Substitutions in a nanobody directed at a YcfA-like protein

Target, YcfA-like protein: MSNIPAVTGKKMISALKKAGFIVARVKGSHHFLIHSDGRRTVIPVHGKETIGKGLFAQILRDCELTVNEFIDLL

Starting nanobody, numbered sequentially along the chain: EVQLVESGGGVVQPGGSLRLSCAASGFTIEYTILYWYRQAAGIERELIARIGSFGRTDYVDSVKGRFTISRDNSENTMYLQMNSLRAEDTGLYYCAKNQYIDFDEWITIWGQGTLVTVSS

Folding the sequences together gives this model.
Amino acid sequence: MSNIPAVTGKKMISALKKAGFIVARVKGSHHFLIHSDGRRTVIPVHGKETIGKGLFAQILRDCELTVNEFIDLL
Amino acid sequence: EVQLVESGGGVVQPGGSLRLSCAASGFTIEYTILYWYRQAAGIERELIARIGSFGRTDYVDSVKGRFTISRDNSENTMYLQMNSLRAEDTGLYYCAKNQYIDFDEWITIWGQGTLVTVSS
């Protein structure tokens, strides 16, 4: 678990799109992502700021992906 | 239109094997979470196997080691290989996926089911 990549919200969204997620809604900085199989998550985008480790882990739980699976999308 | 169609069911003796197919249309199975369920007479449908976005699999204890879920992205088809079949495995087998409706709402899409009968 110690090898969490430092990624921006924009980079994270780009990676998740490769796995079939799309942006359904944007409200302020919050980008609401969905998958056709019912998975969903919310990703804040703040320029070049990287996603904090706790939020990163929650986004991966929402997406049901491991860190290694996510890294393969980068 | 999203559809799932199961096939490959039949009659087999205890200890035998069957391979079920779940042909998907209206969506790509790549990176899609998919499930197998079964339903014996008089019992609620039970989840038996799940395949995740990258192919990680999970099984209930009663089938673990005997059943293998897999998929072929090029054929847009999921499979369930069932080995060492037992009378208790008799039932209707369904493939399933959840389907996004709205950000706060989803439904489960089911196939029609394929019957597996394990009889001596």

All structures and binding effects described here were predicted by computation, and none was measured in an experiment.

Variant 1 carried p.Tyr31Phe in the binder's CDR1. In predicted binding, it came out on par with the starting design. Tyr31 had rested against target Ala19, on a helix, and formed backbone hydrogen bonds with target His35 and Arg39. Phenylalanine, which lacks only the hydroxyl, did the same, so the hydroxyl probably added little. The starting design remained the incumbent, the best design so far and the basis for the next substitution.

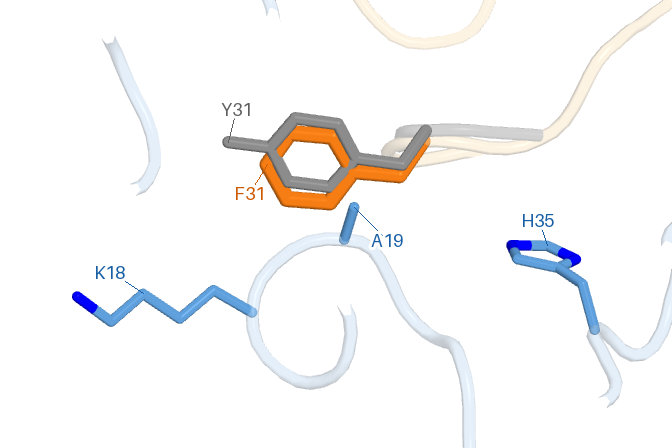
Binder p.Tyr31Phe, with the old side chain in gray, the new one in orange, and target Lys18, Ala19 and His35 in blue. These views use one predicted model apiece and draw its polar contacts as dashes; some don't hold up in repeat predictions, and the text doesn't count them.

Variant 2, p.Ile33Thr in CDR1, seemed to hurt modelled binding severely. Ile33 had made a backbone hydrogen bond to target Asp37 while lying against target Arg39 and Glu64. With threonine, the binder could not be placed reliably on the target. Threonine is branched like isoleucine but smaller and polar, which suggested that the site needed a larger nonpolar group to cover the carbon stretches of those charged side chains. Ile33 was kept.

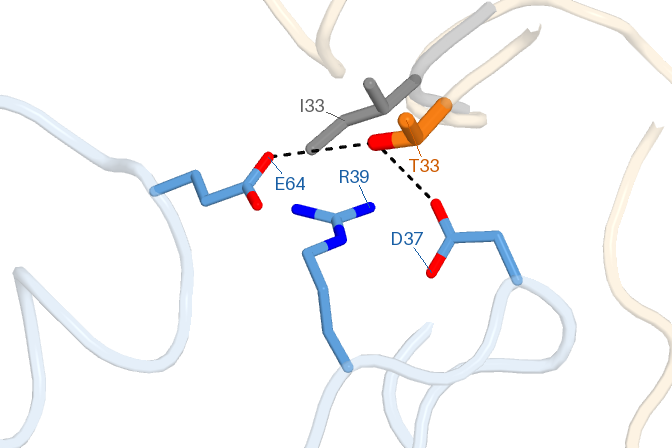
Binder p.Ile33Thr with target Asp37, Arg39 and Glu64.

Variant 3 introduced p.Trp106Thr in CDR3, after which the computed interface was plausibly more stable. The bulky tryptophan had only grazed target Gly38 and Arg40, both in a strand. Threonine formed a hydrogen bond to Arg40, and binder Tyr100 also came to lie against that arginine. The gain could have come from the new bond or from removing a large ring that did little at the interface, and this comparison did not separate the two. The variant became the incumbent.

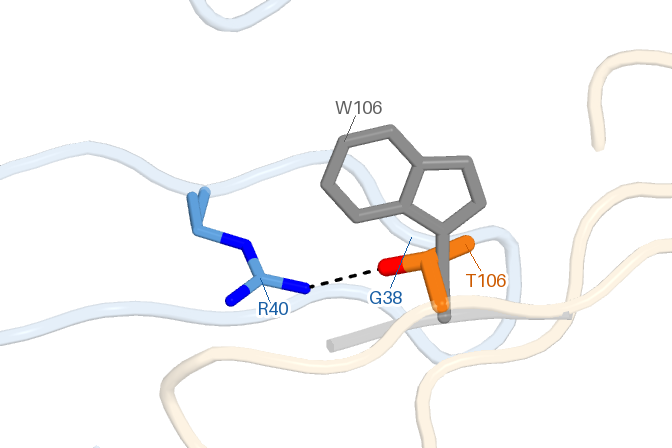
Binder p.Trp106Thr with target Gly38 and Arg40.

Variant 4 carried p.Tyr100Ala in CDR3 and was expected to bind about as well as the incumbent. Tyr100 had contacted target Ile34, Ser36 and Arg40, and its backbone had hydrogen-bonded to that of Ser36. Alanine preserved all of this except the Arg40 contact. Elsewhere, binder Phe103 reached target Ala24 and binder Glu105 gained a backbone hydrogen bond to target Arg40, while binder Lys97 lost its hold on target Ser36 and Asp37. The aromatic ring appeared dispensable, although the new contacts may have offset some loss. Tyr100 stayed.

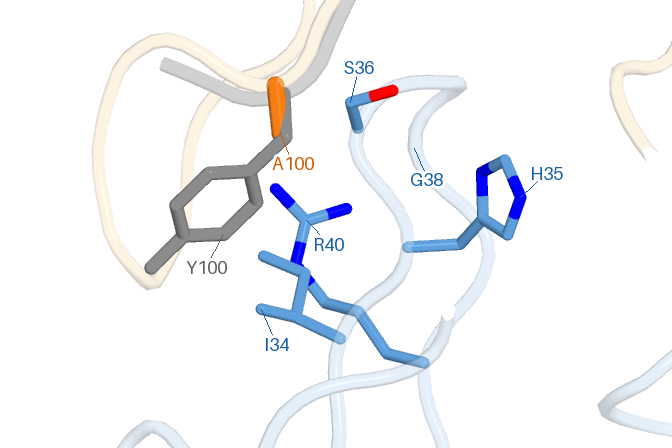
Binder p.Tyr100Ala with target Ile34, His35, Ser36, Gly38 and Arg40.

Variant 5, p.Tyr100Leu at the same position, appeared to weaken predicted binding. Leucine sat against target Ile34 and Gly38 but gave up the contacts with Ser36 and Arg40, including the backbone pairing with Ser36. The hydrogen bond from binder Thr106 to target Arg40 also disappeared. Since both tyrosine and alanine had supported the backbone pairing, the likely fault was that leucine's branched shape shifted the loop out of position. The substitution was dropped.

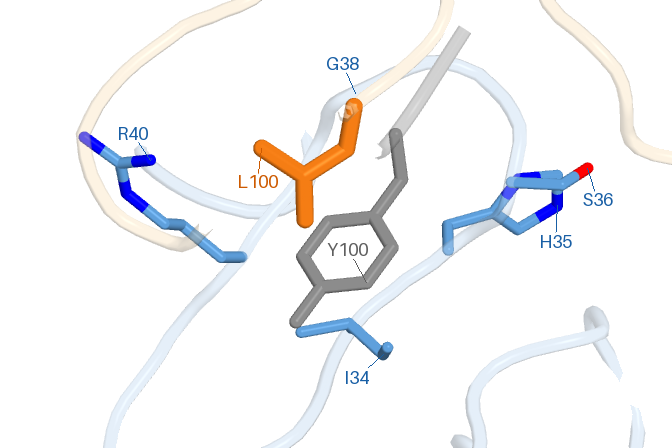
Binder p.Tyr100Leu with target Ile34, His35, Ser36, Gly38 and Arg40.

Variant 6 introduced p.Thr32Arg in CDR1, and the modelled interface was plausibly far less stable. Thr32 had nestled against Asp37 in a target loop, whereas the arginine variant yielded no dependable arrangement of the complex. An arginine beside an aspartate might look like a ready salt bridge, but the long side chain needs room to form one. Crowding was a reasonable guess, with no new contacts available to confirm it. The incumbent was unchanged.

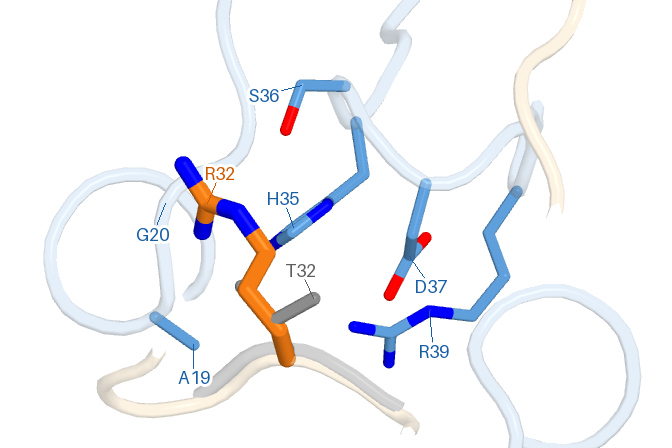
Binder p.Thr32Arg, laid onto the earlier design's pose, with target Ala19, Gly20, His35, Ser36, Asp37 and Arg39.

Variant 7 carried p.Ile33Leu in CDR1, which left the binder level with the incumbent in computed binding. Leucine retained the backbone hydrogen bond to target Asp37 and the contact with target Arg39, and it leaned on Asp37 in place of Glu64. Set beside the threonine result, this suggested that size and nonpolar character mattered more here than where the side chain branched. With no advantage to the change, Ile33 was retained.

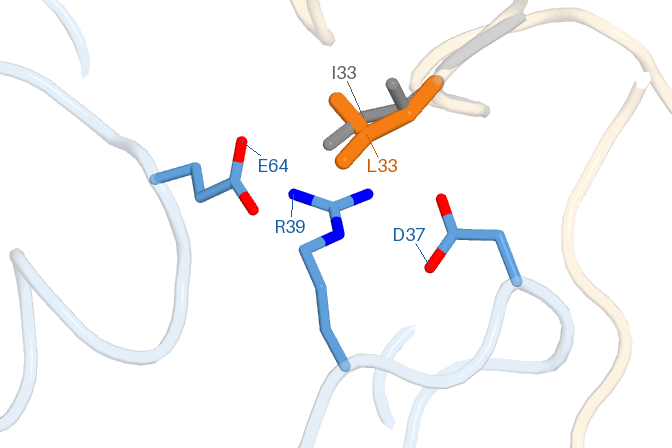
Binder p.Ile33Leu with target Asp37, Arg39 and Glu64.

Variant 8, p.Phe54Arg in CDR2, seemed to do great harm to predicted binding. Phe54 had covered target Leu65, in a loop, and target Glu69 and Leu73, on a helix. With arginine, no trustworthy binding pose emerged. Although Glu69 offered an opposite charge, the leucines made this patch largely hydrophobic, and a charged group was presumably a poor cover for them. The variant was set aside.

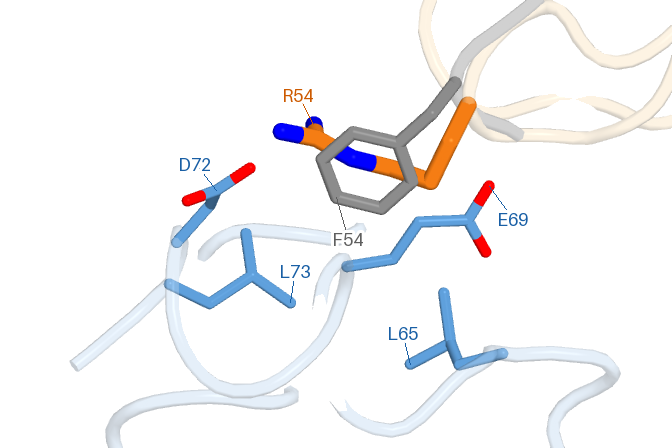
Binder p.Phe54Arg with target Leu65, Glu69, Asp72 and Leu73.

Variant 9 introduced p.Phe103Trp in CDR3, and the predicted interface plausibly gained stability. In the incumbent, Phe103 had held only a backbone hydrogen bond to target Arg40, without the packing it had shown in the starting design. Tryptophan kept that bond and spread across target Phe32, Ile34, Arg40 and Val42. Its broader ring probably settled more steadily on this mostly nonpolar strand surface. The variant became the incumbent, now carrying p.Phe103Trp + p.Trp106Thr.

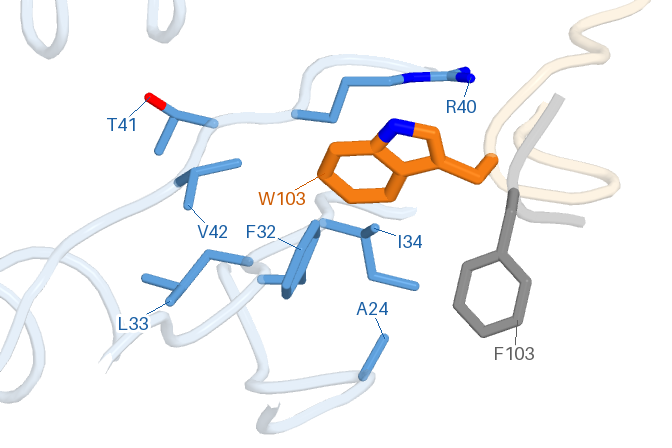
Binder p.Phe103Trp with target Ala24, Phe32, Leu33, Ile34, Arg40, Thr41 and Val42.

Variant 10 carried p.Trp103Tyr, which made the binder inferior to the incumbent in expected binding. Tyrosine maintained the backbone hydrogen bond to target Arg40 but lost the packing across Phe32, Ile34, Arg40 and Val42. Neighboring binder Asp102 also lost its own backbone hydrogen bond to Arg40. Aromatic character alone was apparently not enough, and a smaller ring tipped with a hydroxyl seemed less suited to this surface. Trp103 was kept.

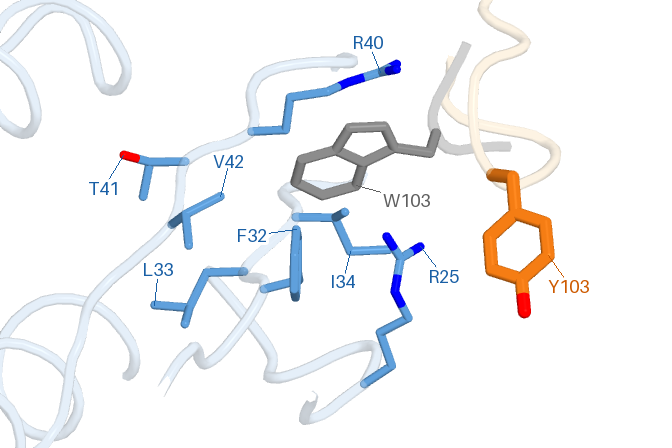
Binder p.Trp103Tyr with target Arg25, Phe32, Leu33, Ile34, Arg40, Thr41 and Val42.

Variant 11, p.Trp103Leu, looked detrimental to modelled binding. Leucine likewise kept only the backbone hydrogen bond to target Arg40. Binder Asp102 lost its backbone bond to that arginine, and binder Lys97 lost its bond to the backbone of target Ser36. Phenylalanine, tyrosine and leucine had each fallen short of tryptophan, which pointed to the large, flat indole ring as the useful feature, beyond simple hydrophobicity. The incumbent stood.

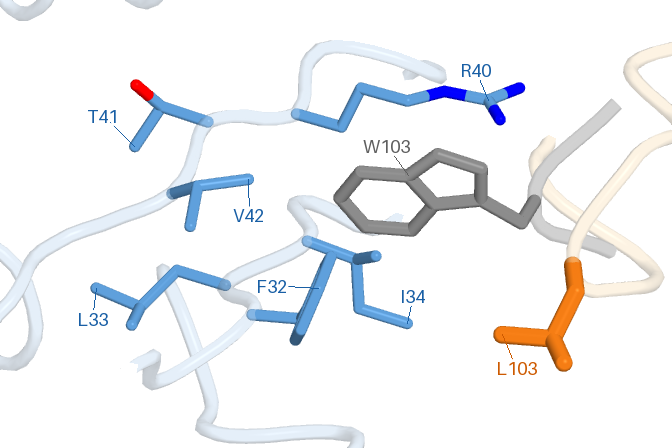
Binder p.Trp103Leu with target Phe32, Leu33, Ile34, Arg40, Thr41 and Val42.

Variant 12 introduced p.Lys97Ile at the start of CDR3, leaving a computed interface that was plausibly much less stable. Lys97 had hydrogen-bonded to the backbone of target Ser36, while the shorter, nonpolar isoleucine made no lasting contact with the target. That bond alone did not explain so large a drop, because p.Tyr100Ala had lost it at no evident cost. A branched side chain at the base of CDR3 may also have disturbed the loop's shape. Lys97 stayed.

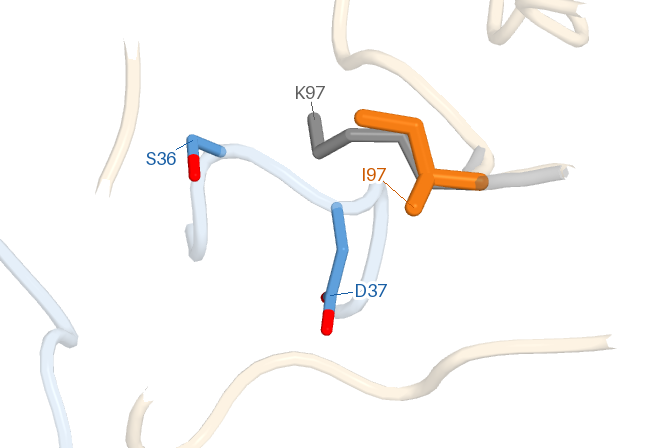
Binder p.Lys97Ile with target Ser36 and Asp37.

Variant 13, p.Thr106Val in CDR3, seemed not to matter for predicted binding. Valine, similar in shape to threonine but without the hydroxyl, rested on target Gly38 and made no hydrogen bond to target Arg40. The backbone bond between binder Asp102 and Arg40 was lost as well. Neither bond appeared essential, so the earlier gain at position 106 probably owed more to replacing tryptophan with something compact. Thr106 was retained.

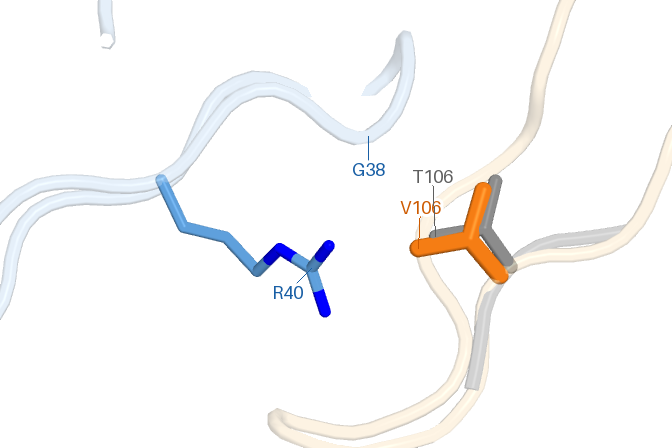
Binder p.Thr106Val with target Gly38 and Arg40.

Variant 14 carried p.Arg50Tyr in CDR2, and in modelled binding it fell far below the incumbent. Arg50 had formed a salt bridge with Glu64 in a target loop. Tyrosine still reached that glutamate, but through a hydrogen bond from an uncharged side chain. The result suggested that the positive charge was important opposite Glu64, though a poor fit of the rigid ring could have contributed. The substitution was not carried forward.

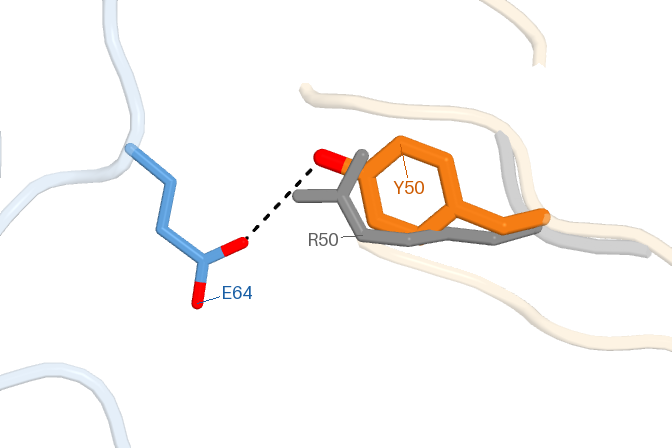
Binder p.Arg50Tyr with target Glu64.

Variant 15 introduced p.Thr32Tyr in CDR1, after which the interface was predicted to be far less stable. Where Thr32 had fitted against target Asp37, tyrosine left the binder without a convincing position on the target. Arginine and tyrosine differ greatly in chemistry but are both large, so their shared outcome strengthened the inference that space beside this target loop was tight. Thr32 was kept.

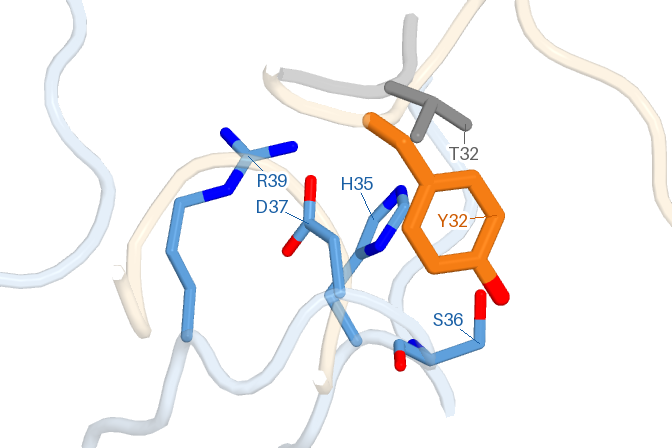
Binder p.Thr32Tyr, laid onto the earlier design's pose, with target His35, Ser36, Asp37 and Arg39.

Variant 16 carried p.Phe54Leu in CDR2, which made the binder superior to the incumbent in predicted binding. Phenylalanine had touched target Leu65, Glu69 and Leu73, and leucine kept only Glu69 and Leu73, so the contacts did not account for the gain. Unlike arginine, leucine preserved the nonpolar character of the position, and its smaller side chain may have fitted the helix more comfortably. The variant became the incumbent.

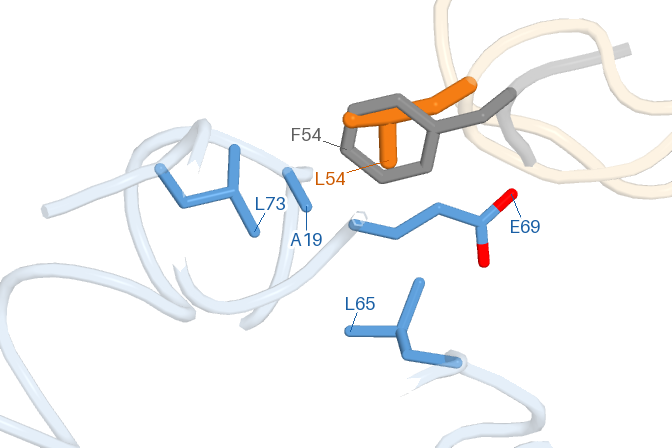
Binder p.Phe54Leu with target Ala19, Leu65, Glu69 and Leu73.

The best design overall was this last incumbent, p.Phe54Leu + p.Phe103Trp + p.Trp106Thr. It was predicted to bind far better than the starting design, and its interface was modelled with confidence.

Final nanobody: EVQLVESGGGVVQPGGSLRLSCAASGFTIEYTILYWYRQAAGIERELIARIGSLGRTDYVDSVKGRFTISRDNSENTMYLQMNSLRAEDTGLYYCAKNQYIDWDETITIWGQGTLVTVSS

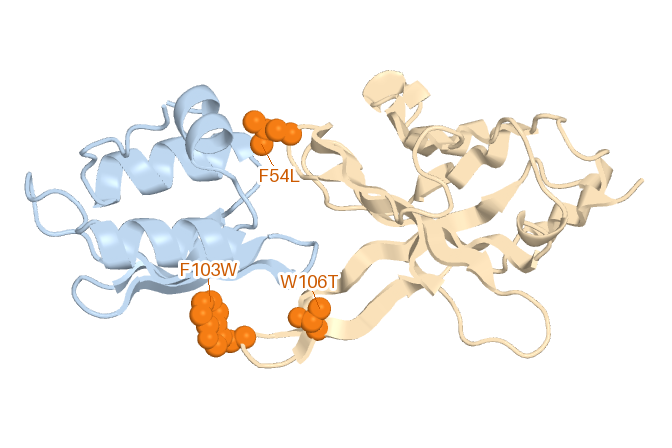
The whole final complex, with the target in pale blue, the binder in pale orange and the side chains that differ from the start as orange spheres.

Taken together, the predictions favored a binder that covered two nonpolar patches of the target with side chains suited to each. On the strand surface of target Phe32, Ile34, Arg40 and Val42, they preferred tryptophan at binder position 103 to phenylalanine, tyrosine or leucine. Against target Glu69 and Leu73 on the helix, they preferred leucine at binder position 54 to phenylalanine and strongly disfavored arginine.

Around target Ser36, Asp37 and Glu64, the predictions favored a small residue such as threonine at binder position 32, isoleucine or leucine at 33, a salt-bridging arginine at 50 and lysine at 97. Binder Ser53, hydrogen-bonded to target Arg39, and binder Arg56, salt-bridged to target Glu69, also belonged to the modelled interface but were never varied. There was more freedom at binder position 31, which accepted tyrosine or phenylalanine, at 106, where compact threonine and valine served about equally, and at 100, where tyrosine and alanine both preserved the backbone pairing with target Ser36.

The binder changes that the predictions most strongly advised against were bulk at 32, a small polar residue at 33, a tyrosine in place of the charge at 50, a positive charge at 54 and isoleucine at 97. Lesser but clear penalties came with leucine at 100, the smaller side chains tried at 103 and tryptophan at 106.